Scientist: How does a nanobody grip a site made mostly of loops, whose charged side chains and exposed backbone already have water as a partner? Our target is a DUF5615 domain-containing protein from the Patescibacteria group.

Target sequence: MAPKRRRYRFKLLLDENFPSRKKLVRLNNRYDVKHITEDVGLSGISDAKVCAYAKKEQRILVTFNVKHFRNQHFITSSFGIIGVSTNFTNDQIDKKLSSFLSKKTPNILRRRYHYIRSD

Starting nanobody: QVQLVESGGGLAQAGGSLRLSCAASGRLSGILYMAWFRQPPGKEREFVAAGSRIRDRTYYADSVKGRFTISRDNAKNTVYLQMNSLKPEDTAVYYCAALSSSSYRESSAVDYWGQGTQVTVSS

Backbone model:
Amino acid sequence: MAPKRRRYRFKLLLDENFPSRKKLVRLNNRYDVKHITEDVGLSGISDAKVCAYAKKEQRILVTFNVKHFRNQHFITSSFGIIGVSTNFTNDQIDKKLSSFLSKKTPNILRRRYHYIRSD
Amino acid sequence: QVQLVESGGGLAQAGGSLRLSCAASGRLSGILYMAWFRQPPGKEREFVAAGSRIRDRTYYADSVKGRFTISRDNAKNTVYLQMNSLKPEDTAVYYCAALSSSSYRESSAVDYWGQGTQVTVSS
């Protein structure tokens, strides 16, 4: 077994409007999670700059901005994007996102857009 | 399908105050930010302020920080811009904007615009 805390299967970047990683306890315990504002200290930067930062840091971008990030330009400028519906509570986001990632490999998410919806 | 209606513009003297209102109606689901832009005479439309609809966060252009305050009344679906310590360079048509993108500083990222309200600040 690989040592604990040495590596995570996924590195994630939560977008500015996304809940704090402290509200997403399952996700935060299982993966390397950073929030663009609370952990990186960036706010109000453009979608292009968020994508570029995510790509540079090799983090999958997690966002409520499901409309604009479906554009192929943003997808290829990023390390991969997961869109999430705003209709979920924090607990629902935590459960659904953790479950989704438990069934995926980094390669399947890289340079792709995935949308997590309520059924 | 979103309609934005600004009000509260008018004439002010330098150092004065004005409060703009933007009433939003229609289908607001998916809108992440409400923002104010302005277009000074002979210039391009520029960012003034934005507020997240999901988080309690506000953002400002450097030229207005400390003088302008964006706020909202969720019960009325209304966004406000309180403008204090007005300067002649604040003279512009002020536009309310709604967007589903975090690119709230870019006018090209705006999904819906209001008609605008004139603010004129004299010496």

Colleague: It has to replace that water with well-placed partners of its own. All the complexes here are models, so structures and outcomes alike are computed rather than measured. Numbering is sequential along each chain, with no antibody scheme.

Scientist: The first trial changes the binder's CDR3, R to W at position 105. What does the arginine touch?

Colleague: That is unclear, because the starting design has no reliable docking position. The change is predicted to be deleterious, and the docking stays uncertain.

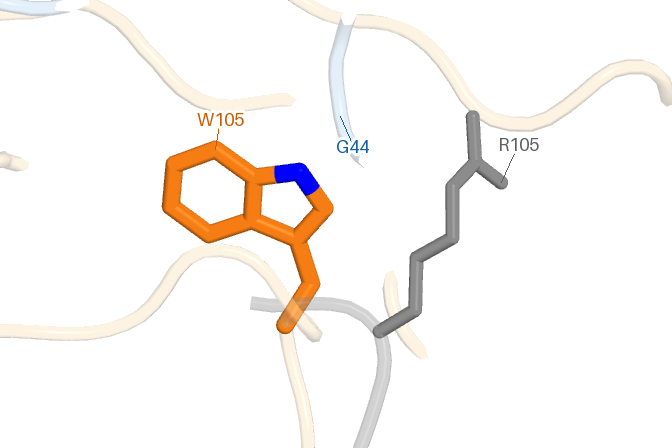
R to W at position 105 near target G44, with old side chains gray, new ones orange and target residues blue. Dashes in these pictures mark polar contacts in a single prediction; the text follows the consensus of the predictions, so the two can differ.

Scientist: What about R to D at position 55 in CDR2, with Y to N at position 104 in CDR3?

Colleague: Neither old residue has a known partner. The pair scores below the start. It reverses a charge and removes a ring, but no dependable complex shows which matters.

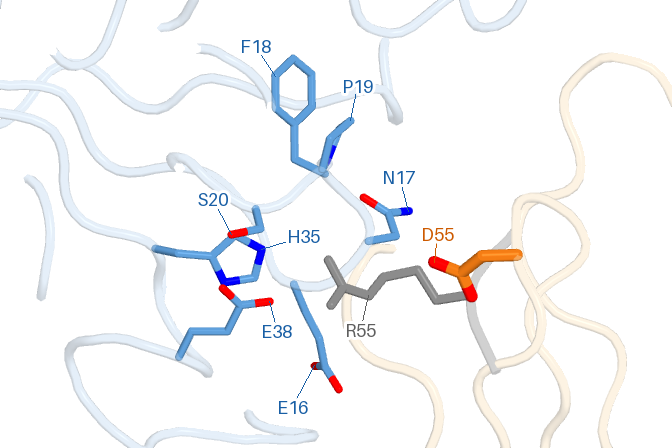
R to D at position 55, near target E16, N17, H35 and E38.

Scientist: And Y to A at position 59, in CDR2?

Colleague: The tyrosine's contacts are unknown too. Removing its ring is predicted to be neutral, with the binder still unplaced, so we keep the start.

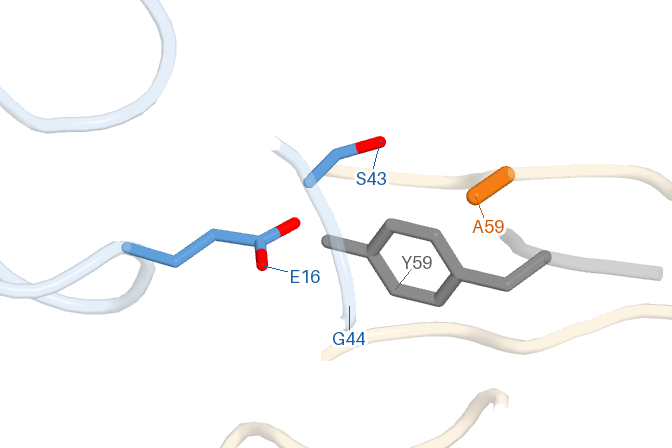
Y to A at position 59, near target E16, S43 and G44.

Scientist: Next are Y to H at position 104 and R to P at position 105.

Colleague: From that same uncertain start, they are predicted to impair binding. Proline restricts the backbone and removes its NH, though no clear interface emerges to test that explanation.

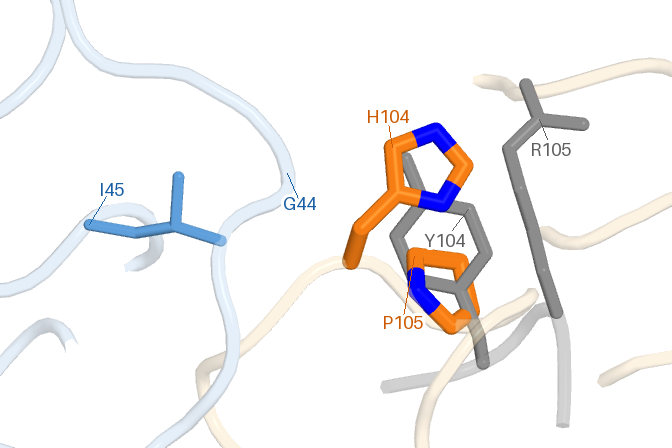
Y to H at position 104 and R to P at position 105 near target G44 and I45, with the old binder laid onto the new pose.

Scientist: Suppose CDR3 takes S to D at position 100 and S to K at position 103?

Colleague: Two serines with no assigned contacts become charged. This is expected to be a weaker binder, and its placement is too doubtful to say why.

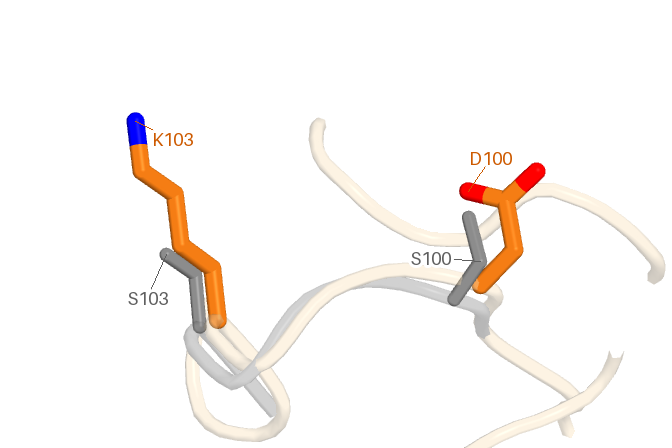
S to D at position 100 and S to K at position 103, with the old binder laid onto the new pose and no target residue close enough to draw.

Scientist: How about S to N at position 100 with S to P at position 101?

Colleague: These serines also lack defined partners. The trial scores below the start and leaves the docking unresolved.

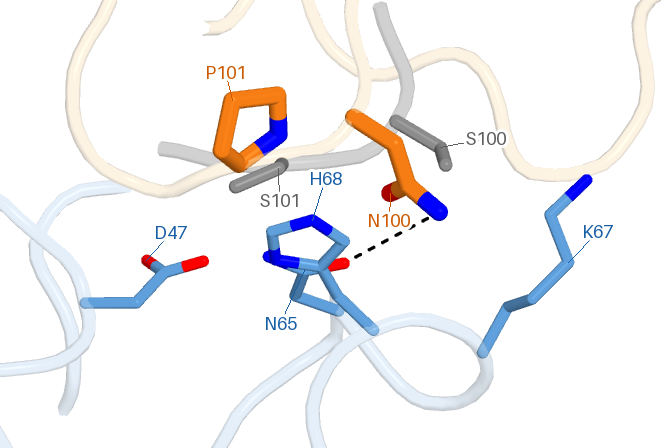
S to N at position 100 and S to P at position 101, near target D47, N65, K67 and H68.

Scientist: Y to V at position 59, together with S to N at position 103?

Colleague: With the old contacts again unknown, the pair is predicted to be deleterious. There is no trustworthy complex, but since alanine is tolerated at 59, I tentatively suspect position 103.

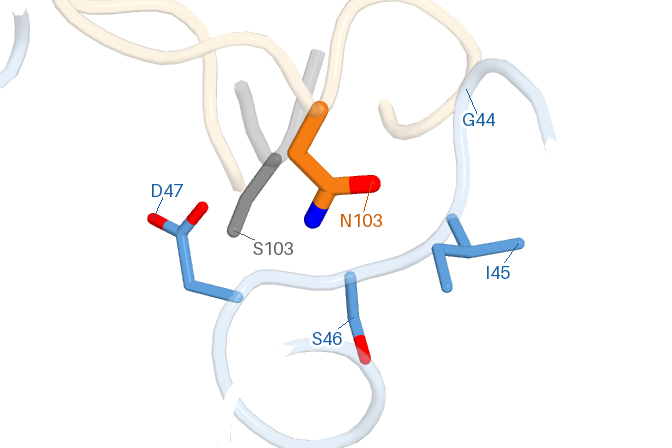
S to N at position 103, near target G44, I45, S46 and D47.

Scientist: Then S to H at position 103 and D to E at position 111, both in CDR3?

Colleague: Neither old side chain can be placed on the target. Enlarging both is predicted to impair binding, with no interface to explain it. The start remains the working design.

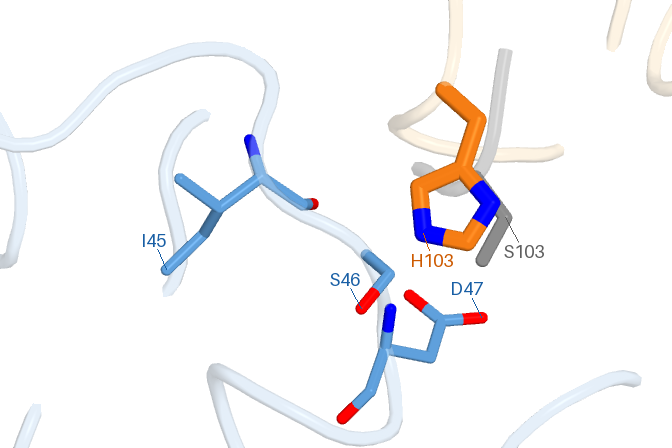
S to H at position 103, near target I45, S46 and D47.

Scientist: What happens with Y to N at position 33 in CDR1 and R to K at position 57 in CDR2?

Colleague: Neither has an established contact beforehand. The result scores far above the start and becomes the working design. The binder now docks convincingly, with N33 hydrogen bonding to target N17, while K57 has no consistent partner. A compact amide may suit that spot, but the two changes share the credit.

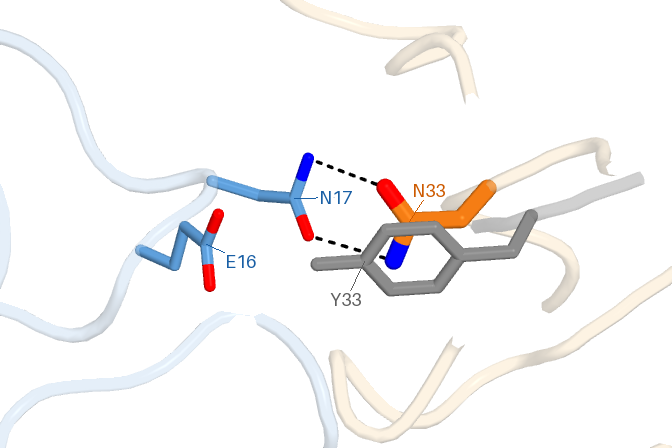
Y to N at position 33, near target E16 and N17.

Scientist: From there, what about N to Y at position 33, with R to L at position 53 in CDR2?

Colleague: N33 has that bond to target N17, and R53 makes no lasting contact. This is expected to be a much weaker binder. Y33 still bonds to N17 and rests against it, while L53 finds no partner. Binder S103 gains contacts with target S46 and D47, but binder R55, Y59 and S100 let go of target H35, S43 and K67, respectively. The ring may shift the fit, though the leucine could also be responsible.

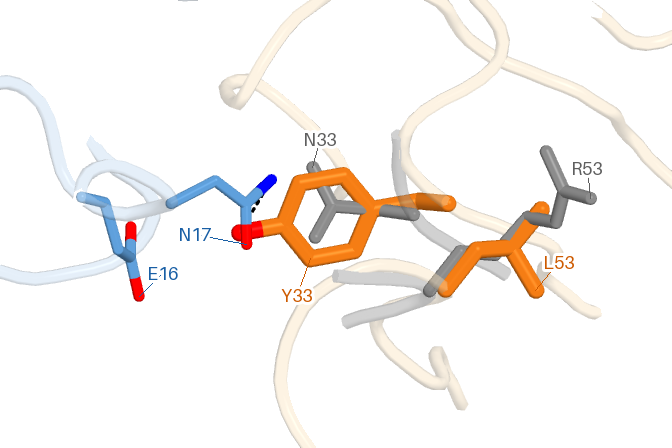
N to Y at position 33 and R to L at position 53, near target E16 and N17.

Scientist: And E to N at position 106, in CDR3?

Colleague: The glutamate only grazes target S46. The change is predicted to be neutral and is not kept. N106 has no steady partner, and a few contacts elsewhere fade, including binder R55's bond to the target E16 backbone. Position 106 seems peripheral.

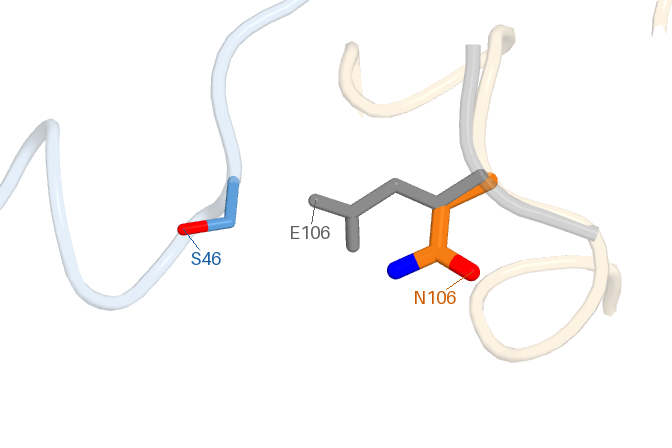
E to N at position 106, near target S46.

Scientist: Next, N to L at position 33 and S to V at position 103?

Colleague: N33 bonds to target N17, and S103 to the backbone of target I45 and D47. The pair is predicted to be strongly deleterious, and the docking becomes unreliable. Neither new side chain can hydrogen bond, so either could remove an anchor.

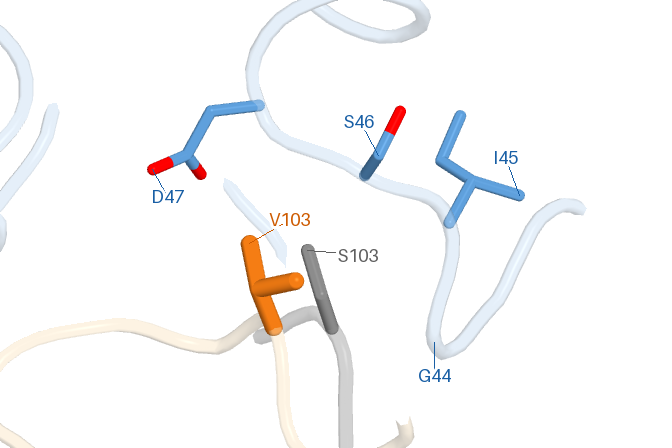
S to V at position 103, near target G44, I45, S46 and D47.

Scientist: What about L to F at position 32, in CDR1?

Colleague: The leucine nestles against target N17, F64 and N65. Phenylalanine scores far below it, and the complex loses its defined arrangement. Both are hydrophobic, so the larger, rigid ring probably does not fit.

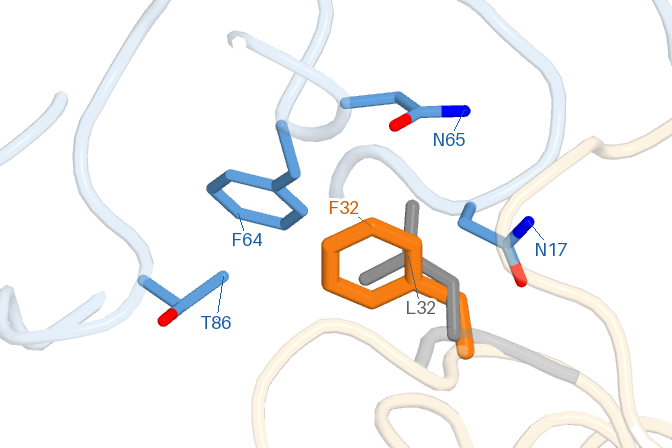
L to F at position 32, near target N17, F64, N65 and T86.

Scientist: Y to M at position 59, plus S to L at position 101?

Colleague: Y59 bonds to target E16 and lies against S43, while S101 bonds to target D47. These changes are predicted to impair binding severely, leaving no credible docking. Both remove a hydroxyl that serves a target acid, which may explain it. Alanine's neutrality at 59 applies only to the undocked start, so neither change can be excused.

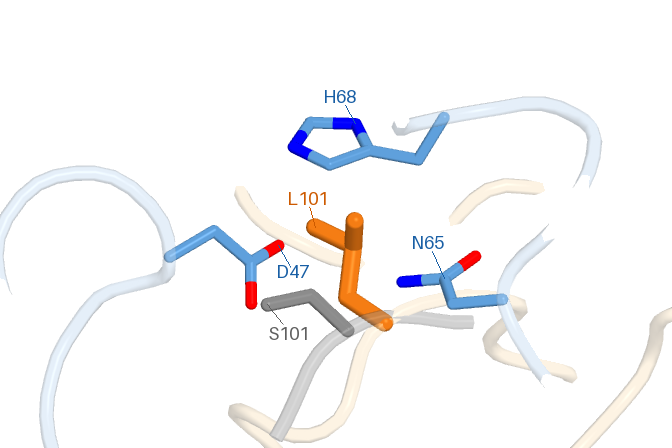
S to L at position 101, near target D47, N65 and H68.

Scientist: How does I to T at position 54, in CDR2, fare?

Colleague: The isoleucine leans on target F64. Threonine is predicted to be beneficial, and it joins the working design. It keeps the F64 contact and adds a hydrogen bond to the target N17 backbone. Binder L32's backbone also bonds to N17, although binder R55 and S102 lose bonds to target F18 and N17, respectively. Threonine likely suits this border between ring and backbone because it offers both a methyl and a hydroxyl.

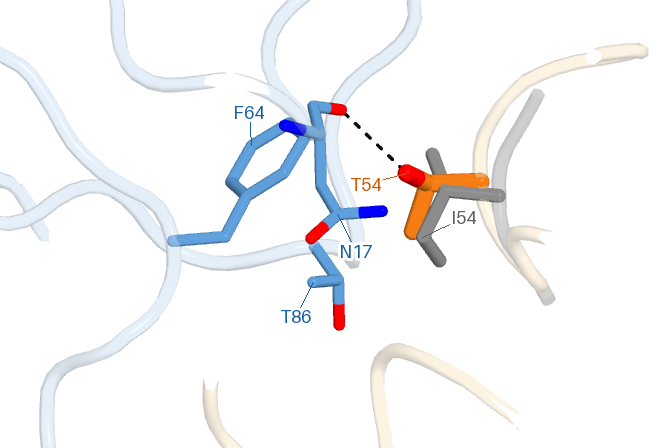
I to T at position 54, near target N17, F64 and T86.

Scientist: Now R to N at position 55, with R to L at position 105?

Colleague: R55 bonds to the target E16 backbone and H35, touches N17 and forms a salt bridge with E38. R105 bonds to target S43. The variant is expected to be a stronger binder and becomes the working design.

N55 bonds along the backbone of target E16, N17 and F18. L105 sits against target G44, and their backbones hydrogen bond. Binder K57 settles against target H35, T37 and E38, while binder S100 loses target N65 and K67. Perhaps the short amide fits the loop and leaves room for the lysine, but the changes are not separated.

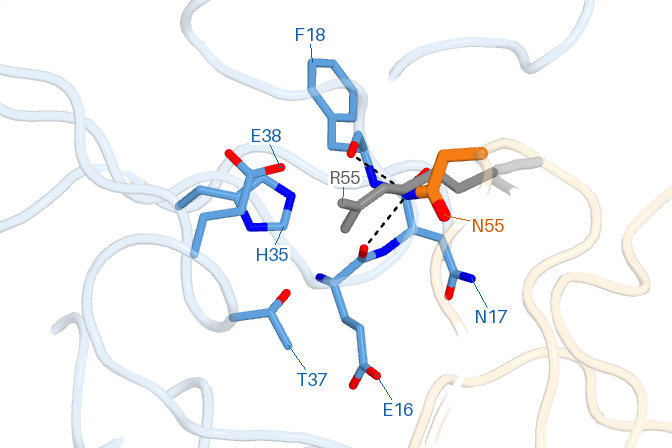
R to N at position 55, near target E16, N17, F18, H35, T37 and E38.

Scientist: What if we combine T to I at position 54 and N to R at position 55?

Colleague: Both current residues grip the target backbone around N17, and T54 also touches F64. The combination scores below the working design. I54 touches target F64 and T86, and R55 regains H35 and E38, but neither bonds to the N17 backbone. Binder L32 loses its bond to N17, and K57 slips off target H35 and T37. Holding that loop seems to count for more than arginine's salt bridge.

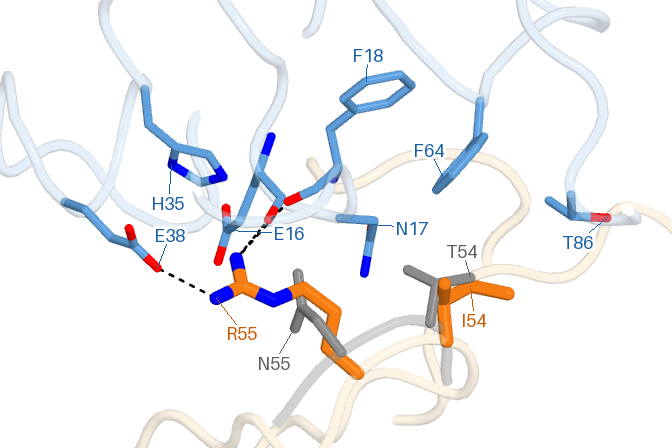
T to I at position 54 and N to R at position 55, near target N17, H35, E38, F64 and T86.

Scientist: And T to N at position 54 alone?

Colleague: Threonine has its backbone bond to target N17 and its F64 contact. Asparagine is predicted to impair binding. It still touches F64 but misses the bond, and binder N55 no longer rests against N17. Polarity alone seems insufficient without threonine's geometry.

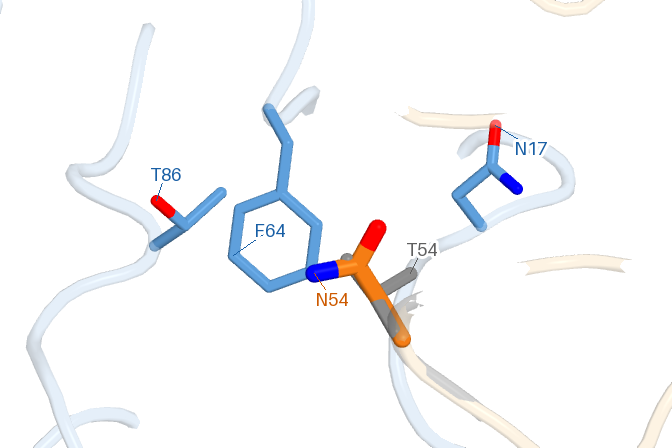
T to N at position 54, near target N17, F64 and T86.

Scientist: Which design comes out best overall?

Colleague: The one carrying N33, T54, N55, K57 and L105. It scores far above the start, with a confidently modelled interface.

Final nanobody: QVQLVESGGGLAQAGGSLRLSCAASGRLSGILNMAWFRQPPGKEREFVAAGSRTNDKTYYADSVKGRFTISRDNAKNTVYLQMNSLKPEDTAVYYCAALSSSSYLESSAVDYWGQGTQVTVSS

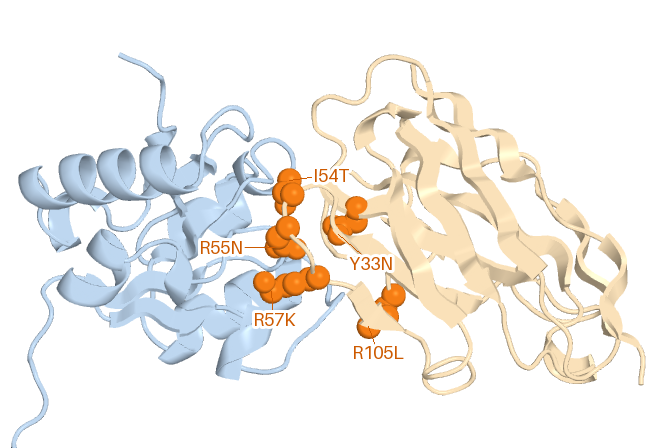
The final complex, with the target pale blue, the binder pale orange and side chains that differ from the start as orange spheres.

Scientist: So what does this target want from a binder?

Colleague: The predictions favor compact hydrogen-bonding groups around target N17: binder N33, S52, T54 and N55, the last two reaching the loop's backbone. Target F64 is met by leucine at 32 and threonine at 54, and target E38 by a salt bridge from lysine at 57.

Along the target's S43 to D47 loop, binder Y59 rests on S43, the small hydroxyl of S103 bonds to I45 and D47, and Y104 and L105 hold G44. Y104 also bonds to target E16.

The models argue against phenylalanine at 32 and against isoleucine or asparagine at 54. Less firmly, because those changes come in pairs, they discourage bulky or nonpolar replacements at 33, 101 and 103, and a return to arginine at 55.